Student: The target is a bacterial DUF3658 domain-containing protein, possibly just one domain of it: MLLLDDWDELSASPDEEETALAMSLGAAALDSIDATLLKHARHQWQKAARVVLDAVEAGGFPLSDETRVRVHVRRLIVLAESGALESKGNLRKPRSSEVRLSEHGVAT

The starting nanobody, numbered sequentially like the target, is: EVQLVESGGGVVQPGGSLRLSCVASRILSSDSVMAWYRQTPGNQRDWLATIFGSGRTYYADSVKGRFTVSRDNAKNTVYLQMNSLRPEDTALYYCRDLVNNYWGQGTLVTVSS

Predicted structure:
Amino acid sequence: MLLLDDWDELSASPDEEETALAMSLGAAALDSIDATLLKHARHQWQKAARVVLDAVEAGGFPLSDETRVRVHVRRLIVLAESGALESKGNLRKPRSSEVRLSEHGVAT
Amino acid sequence: EVQLVESGGGVVQPGGSLRLSCVASRILSSDSVMAWYRQTPGNQRDWLATIFGSGRTYYADSVKGRFTVSRDNAKNTVYLQMNSLRPEDTALYYCRDLVNNYWGQGTLVTVSS
């Protein structure tokens, strides 16, 4: 059910459902998701899927909420490309990729 | 459909300054995340700086202290202030919307005496 299977790959751009949820959440909630993702990241390499699932659970959401999981994966990708996280592998496949905290001024 | 248009590139002497602009075709919301990259011929695009809707920024080590990213949401514009320019800063500079994966067409910066 989750976007964490090797067959499931997050789209390169948000689809209609993902966009609608992100818009309804707004900037403050998206910043909170970013902070929660960073809180669960470590300096050692770890599976991107682990960080996403921990952040979704920490936010009190069921892991079956697939659109919310997709928003969390999208935010993880943005954090990696922003310089806040380092990544290896294709983050659009979170079970097959890894992240860690970077040296670029990560706030905790 | 969002279009990003960079401007402000040009020729400048070493030690000089330039300010690049990236204008978006739609209003930049506070939840947008914008970044600057540069590319020299035959190489991959290098990430330089990112600015979040909150104003939070990140910089690559190669430009930290010399470059400053900022945004003016009322003007749908992101800026890159480049100071203490060096010949190795010569490149095509791009802005990018990290959330939606849109790229601009680039603006050329040449640093030479």
């Amino acid at each position: 059910m989750l976007l964490l299977d090797d067959w499931d790959e997050l789209s390169a751009s948000p689809d209609e459902e993902e966009t609608a949820l992100a818009m309804s959440l707004g900037a403050a909630a998206l910043d909170s998701i970013d902070a929660t993702l960073l809180k669960h990241a470590r300096h050692q390499w770890q599976k991107a899927a682990r960080v996403v699932l921990d952040a979704v659970e920490a936010g009190g959401f069921p892991l079956s909420d697939e659109t919310r999981v997709r928003v969390h994966v999208r935010r993880l990708i943005v954090l990696a490309e922003s310089g806040a996280l380092e990544s290896k592998g294709n983050l659009r496949k979170p079970r097959s990729s890894e992240v860690r905290l970077s040296e670029h001024g990560v706030a905790t | 459909e969002v279009q990003l248009v960079e401007s402000g590139g040009g020729v400048v002497q070493p030690g000089g300054s330039l300010r690049l602009s990236c204008v978006a075709s739609r209003i930049l919301s506070s939840d947008s995340v914008m970044a600057w990259y540069r590319q020299t011929p035959g190489n991959q695009r290098d990430w330089l700086a990112t600015i979040f809707g909150s104003g939070r920024t990140y910089y690559a080590d190669s430009v930290k202290g010399r470059f400053t990213v900022s945004r003016d949401n009322a003007k749908n514009t992101v800026y890159l202030q480049m100071n203490s320019l060096r010949p190795e800063d010569t490149a095509l500079y791009y802005c990018r919307d990290l959330v939606n994966n849109y790229w601009g067409q680039g603006t050329l910066v040449t640093v030479s005496s």

Tutor: All the structures here are computer models, and the effects on binding are predicted from them, not measured.

Student: The first candidate is N101->W in the binder's CDR3, where the asparagine only grazes target A12 and S13. Would that be a gain or a loss?

Tutor: A predicted loss. The variant has no reliable placement on the target. Tryptophan may be too bulky beside this loop, though no contacts confirm that.

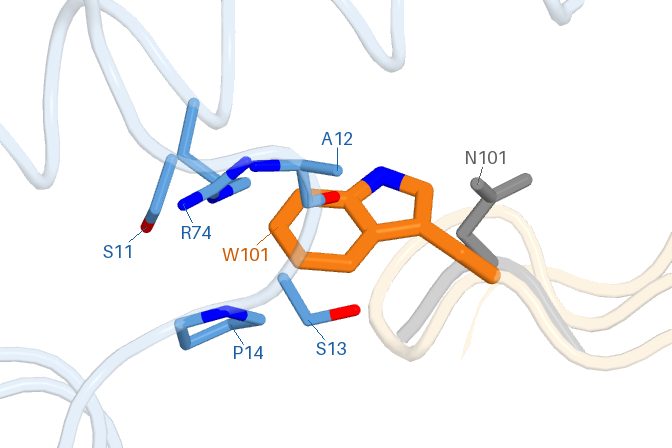
N101->W is overlaid on the earlier pose near target A12, S13 and P14, with the old side chain gray, the new one orange and target residues blue. The close-ups each come from a single predicted structure, whose polar contacts are dashed; the discussion ignores those that don't recur across predictions.

Student: Binder S29, in CDR1, makes no consistent contact with the target. Does S29->F bring stronger binding?

Tutor: Yes, stronger binding is predicted, and this becomes the current lead. F29 makes no consistent contact either, but its neighbor L28 now rests against target M23. The benefit may be indirect, through the shape of the loop.

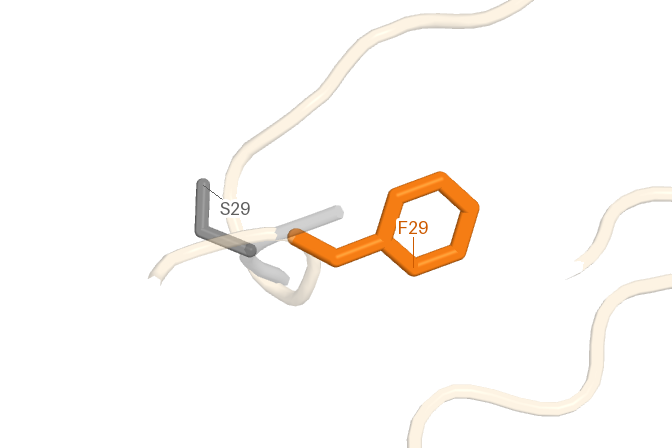
S29->F is shown with no target residue close enough to draw.

Student: Is V33->I with Y58->H an improvement? In CDR1, V33 sits against target V78; in CDR2, Y58 lies across target A84, G105, V106 and A107.

Tutor: No, a large predicted step backward, with no dependable pose. Isoleucine might crowd V78, or histidine might cover the tyrosine's patch poorly, but the pair doesn't separate these possibilities.

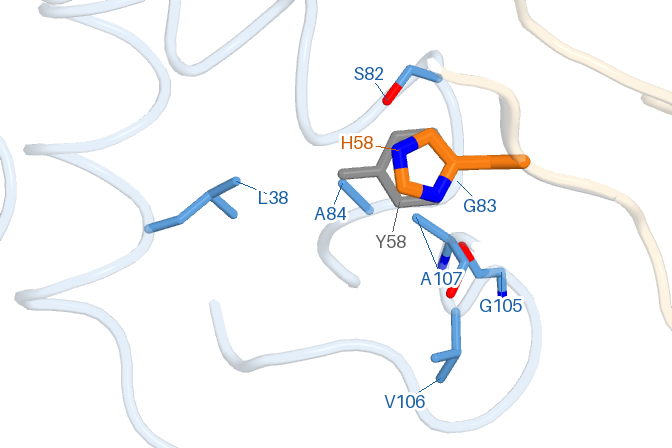
Y58->H is overlaid on the earlier pose near target A84, G105, V106 and A107.

Student: What about V33->I with F52->K, gain or loss? Both old residues touch target V78, and F52, in CDR2, also meets L79 and S82.

Tutor: A large predicted loss, again without a credible placement. A charged lysine seems ill suited to valine and leucine, though V33->I could contribute too.

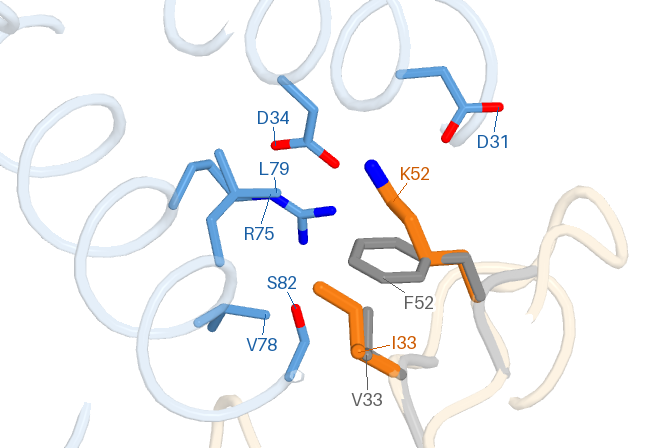
F52->K and V33->I are overlaid on the earlier pose near target V78, L79 and S82.

Student: Does F52->Q alone, replacing that ring against target V78, L79 and S82, strengthen binding?

Tutor: No, predicted binding weakens sharply, and no convincing pose emerges. Glutamine is uncharged, so the likely problem is losing a broad nonpolar ring against this helix.

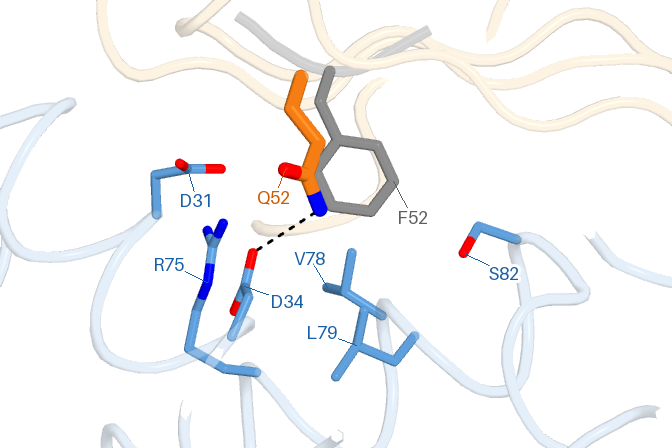
F52->Q is shown near target V78, L79 and S82.

Student: The binder's D31, in CDR1, lies against target A27. Does D31->H improve on the current lead?

Tutor: Yes, a large predicted improvement, and it is carried forward. H31 contacts target G26 and A27 and hydrogen-bonds to the backbone of A27. Small residues leave backbone accessible, and histidine can both lie against it and donate a hydrogen bond. Removing a negative charge near this acidic target may also help.

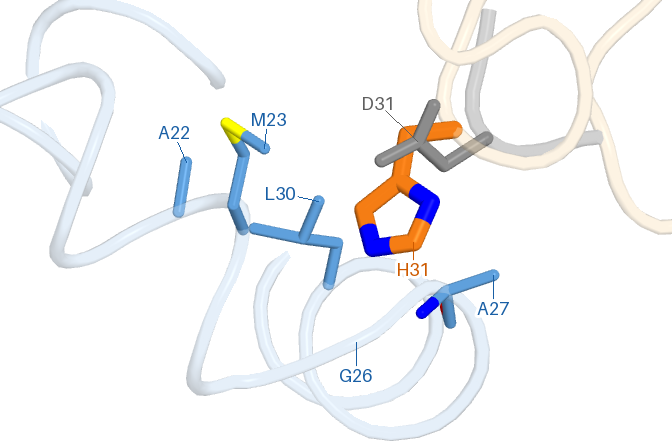
D31->H is shown near target M23, G26, A27 and L30.

Student: Would H31->D with N100->D be a gain or a loss? H31 has the contacts you just described, and the backbone of N100, in CDR3, hydrogen-bonds to target S13.

Tutor: A large predicted loss. The binder adopts a different pose, where its D31 forms a salt bridge and a backbone hydrogen bond with target R50, and D100 just brushes target K47. Giving up the helpful histidine probably contributes; the share of N100->D is unknown.

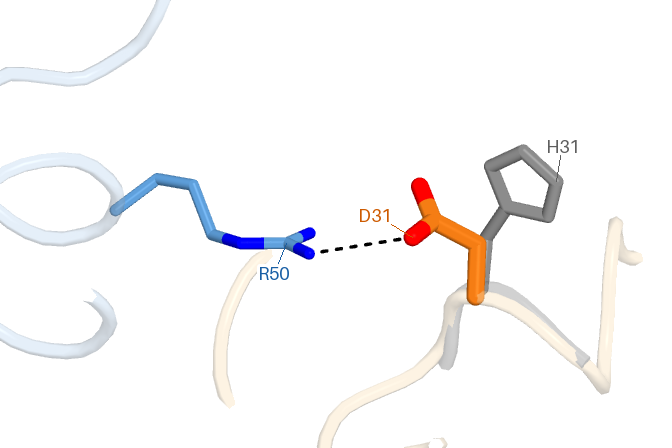
H31->D is shown near target R50, with the old binder overlaid on the new pose.

Student: Does Y59->Q with R96->H give stronger binding? Y59, in CDR2, touches target T108, and R96, in CDR3, forms a salt bridge with target E81.

Tutor: No, much weaker binding is predicted. Q59 only skims target G105, and H96 hardly reaches E81. Histidine is shorter than arginine and mostly neutral, so I suspect the missing salt bridge, though both positions change.

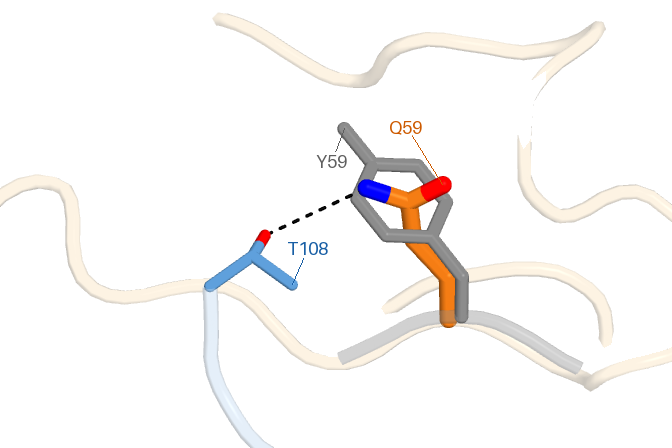
Y59->Q is shown near target T108.

Student: Is R96->Y by itself, replacing the partner of target E81, an improvement?

Tutor: No, a big step backward in the prediction, which finds no trustworthy pose. Tyrosine is long and can hydrogen-bond, but it lacks the positive charge that probably matters here.

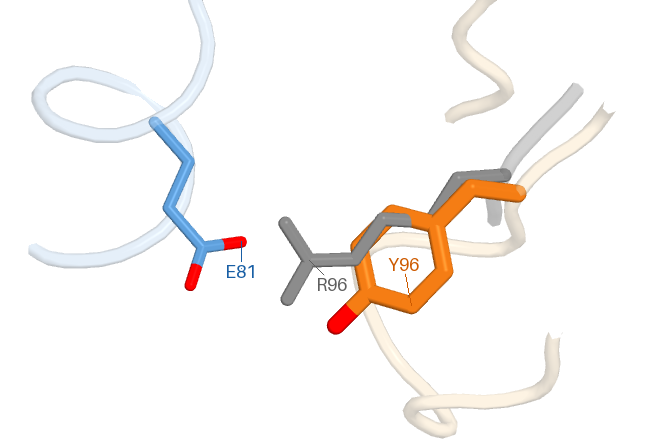
R96->Y is shown near target E81.

Student: In CDR3, V99 lightly touches target P14, R74, R75 and V78. Is V99->R a gain or a loss?

Tutor: A large predicted loss. R99 ends up near target R75, and the like charges probably repel. Elsewhere, binder F52 loses target V78, T57 loses a hydrogen bond to target T108, and the contact with target V106 passes from Y58 to Y59.

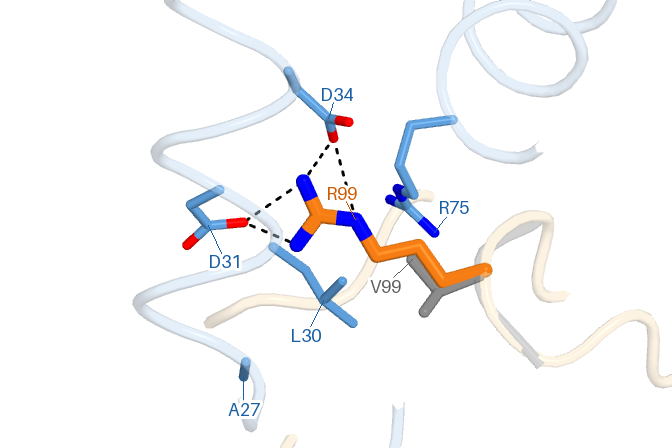
V99->R is shown near target D31, D34 and R75, with the old binder overlaid on the new pose.

Student: Does R96->N, another replacement in the salt bridge with target E81, strengthen binding?

Tutor: No, predicted binding falls steeply, and the placement is unreliable. Asparagine is polar but short and neutral. Together with tyrosine, it suggests that hydrogen-bonding ability cannot stand in for arginine's charge and reach.

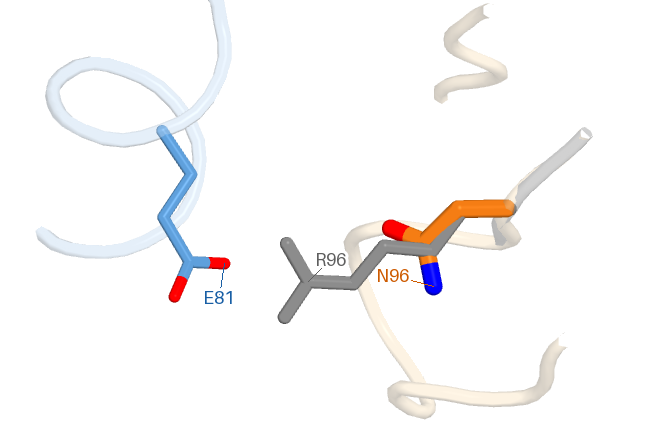
R96->N is overlaid on the earlier pose near target E81.

Student: Is T57->P with V99->F an improvement? T57, in CDR2, hydrogen-bonds to target T108, including backbone to backbone, while V99 has those light contacts around target R74.

Tutor: No, a large predicted setback. F99 does settle against target P14, A22, R74 and R75, but P57 makes no lasting contact. Binder L98 also loses target E81, and the contacts of T50 and Y58 shift. Proline lacks a backbone NH and may distort the strand, or phenylalanine may push the binder out of position. Either way, added contacts need not mean a better design.

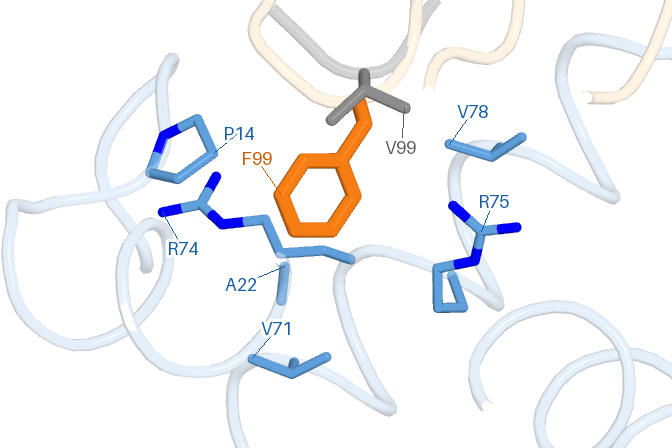
V99->F is shown near target P14, A22, R74 and R75.

Student: Would T57->K alone, at the residue hydrogen-bonded to target T108, be a gain or a loss?

Tutor: Neither; the prediction is about level, so the current lead stays. K57 only grazes target A107 and T108, while binder R56 gains contact with A107 and L98 loses target V78. The hydrogen bonds appear dispensable, so their loss alone probably doesn't explain the previous candidate.

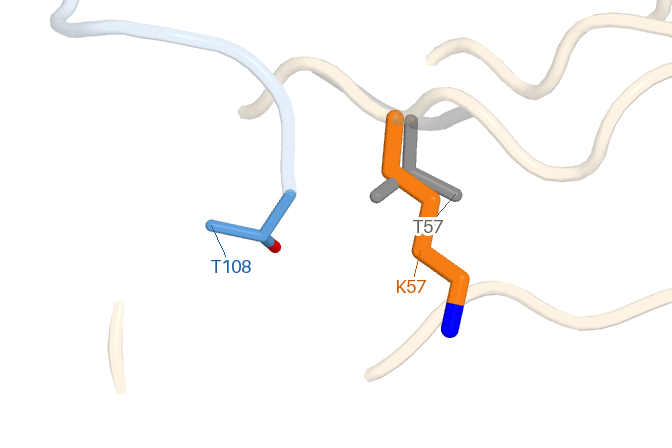
T57->K is shown near target T108.

Student: Binder Y59 also rests against target T108. Does Y59->D bring stronger binding?

Tutor: No, predicted binding matches the current lead, and the change isn't kept. D59 has no persistent contact, so touching the target's last residue seems to matter little. That also points toward R96->H as the costly part of the earlier pair.

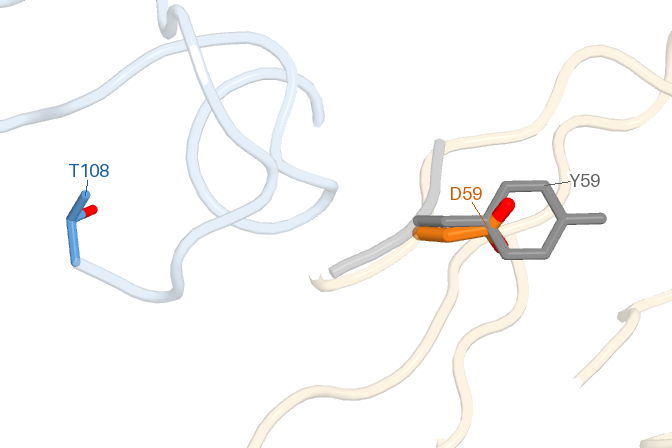
Y59->D is shown near target T108.

Student: Is L28->V with Y58->T an improvement? L28, in CDR1, touches target M23, and Y58 covers target A84 and G105 through A107.

Tutor: Yes, a predicted improvement, and both changes enter the current lead. V28 still touches M23, and T58 hydrogen-bonds to the backbone of target S82. Binder T50 switches its hydrogen bond from that backbone to the serine's side chain. H31 leaves A27 and bonds to the backbone of M23, and binder S54 gains a hydrogen bond to target D31. The smaller side chains may let the binder settle more favorably, but neither can be credited alone.

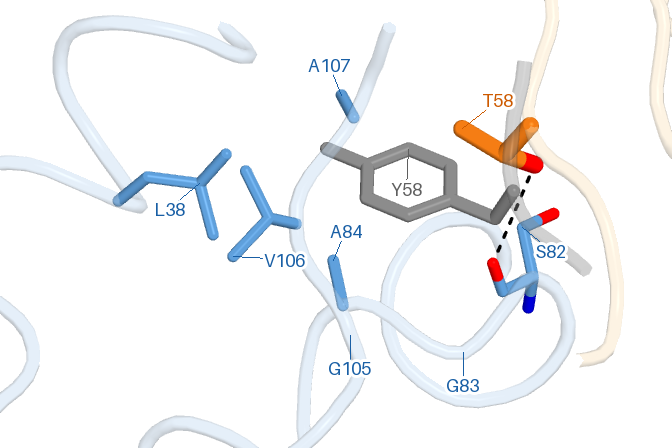
Y58->T is shown near target S82, G83, A84 and V106.

Student: In this lead, F52 lies against target V78. Is F52->G a gain or a loss?

Tutor: A large predicted loss, with no well-defined pose. Glycine removes the side chain and adds flexibility. As with glutamine and lysine, the nonpolar ring is gone, which is the likeliest common cause.

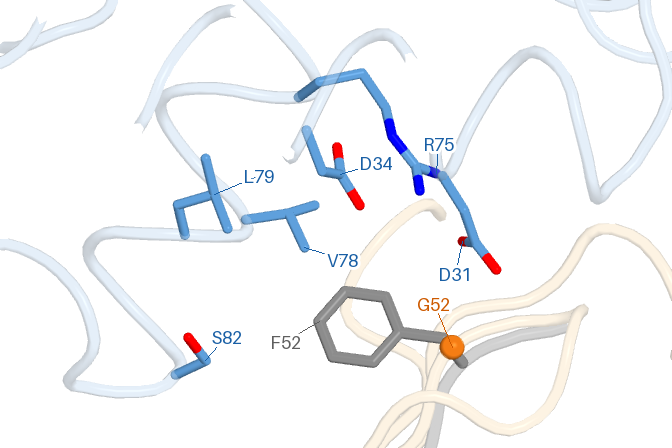
F52->G is shown near target V78, L79 and S82.

Student: G53, in CDR2, makes only slight contact with target A27. Does G53->K strengthen binding?

Tutor: No, predicted binding weakens greatly, and the binder has no dependable placement. There may be no room for lysine, or the loop may need glycine's backbone freedom; the contacts don't settle it.

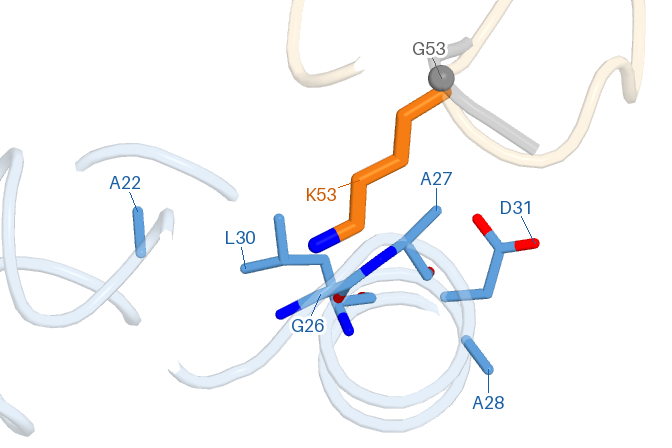
G53->K is overlaid on the earlier pose near target A27, L30 and D31.

Student: Which design is best overall?

Tutor: The one carrying L28->V, S29->F, D31->H and Y58->T. It is predicted to bind far better than the start, with a confidently modelled interface: EVQLVESGGGVVQPGGSLRLSCVASRIVFSHSVMAWYRQTPGNQRDWLATIFGSGRTTYADSVKGRFTVSRDNAKNTVYLQMNSLRPEDTALYYCRDLVNNYWGQGTLVTVSS

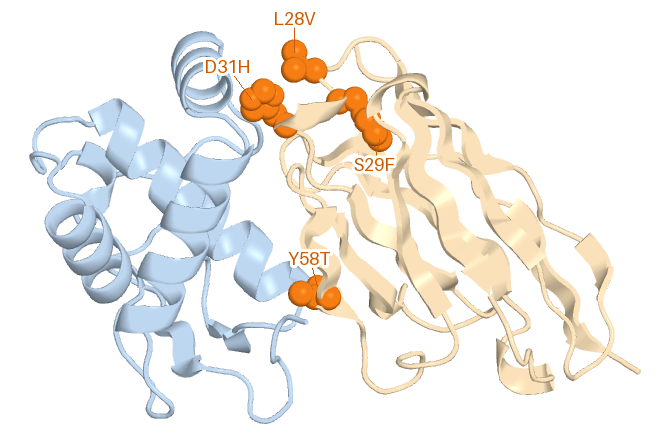
The final complex shows the target in pale blue and the binder in pale orange, with side chains that differ from the start as orange spheres.

Student: So what does this target want from a binder?

Tutor: The predictions favor nonpolar cover for target V78, supplied by binder V33, L98 and especially the ring of F52, along with arginine at binder 96 to pair with target E81. Near target M23 and G26, they favor histidine over aspartate at binder 31, with a nonpolar residue at 28. Phenylalanine at 29 seems to help indirectly.

Around target S82, the best model has hydrogen-bonding threonines at binder 50 and 58, with framework W47 alongside. Binder R56 forms salt bridges with target D31 and D34 despite lying near R75, though no candidate tests it. Contacts from binder 57 and 59 to target T108 look expendable.

The predictions argue against removing the ring at binder 52 or the charge at 96, and against arginine at 99, beside target R75. They also disfavor large replacements at 53 and 101, where the original glycine and asparagine fare better.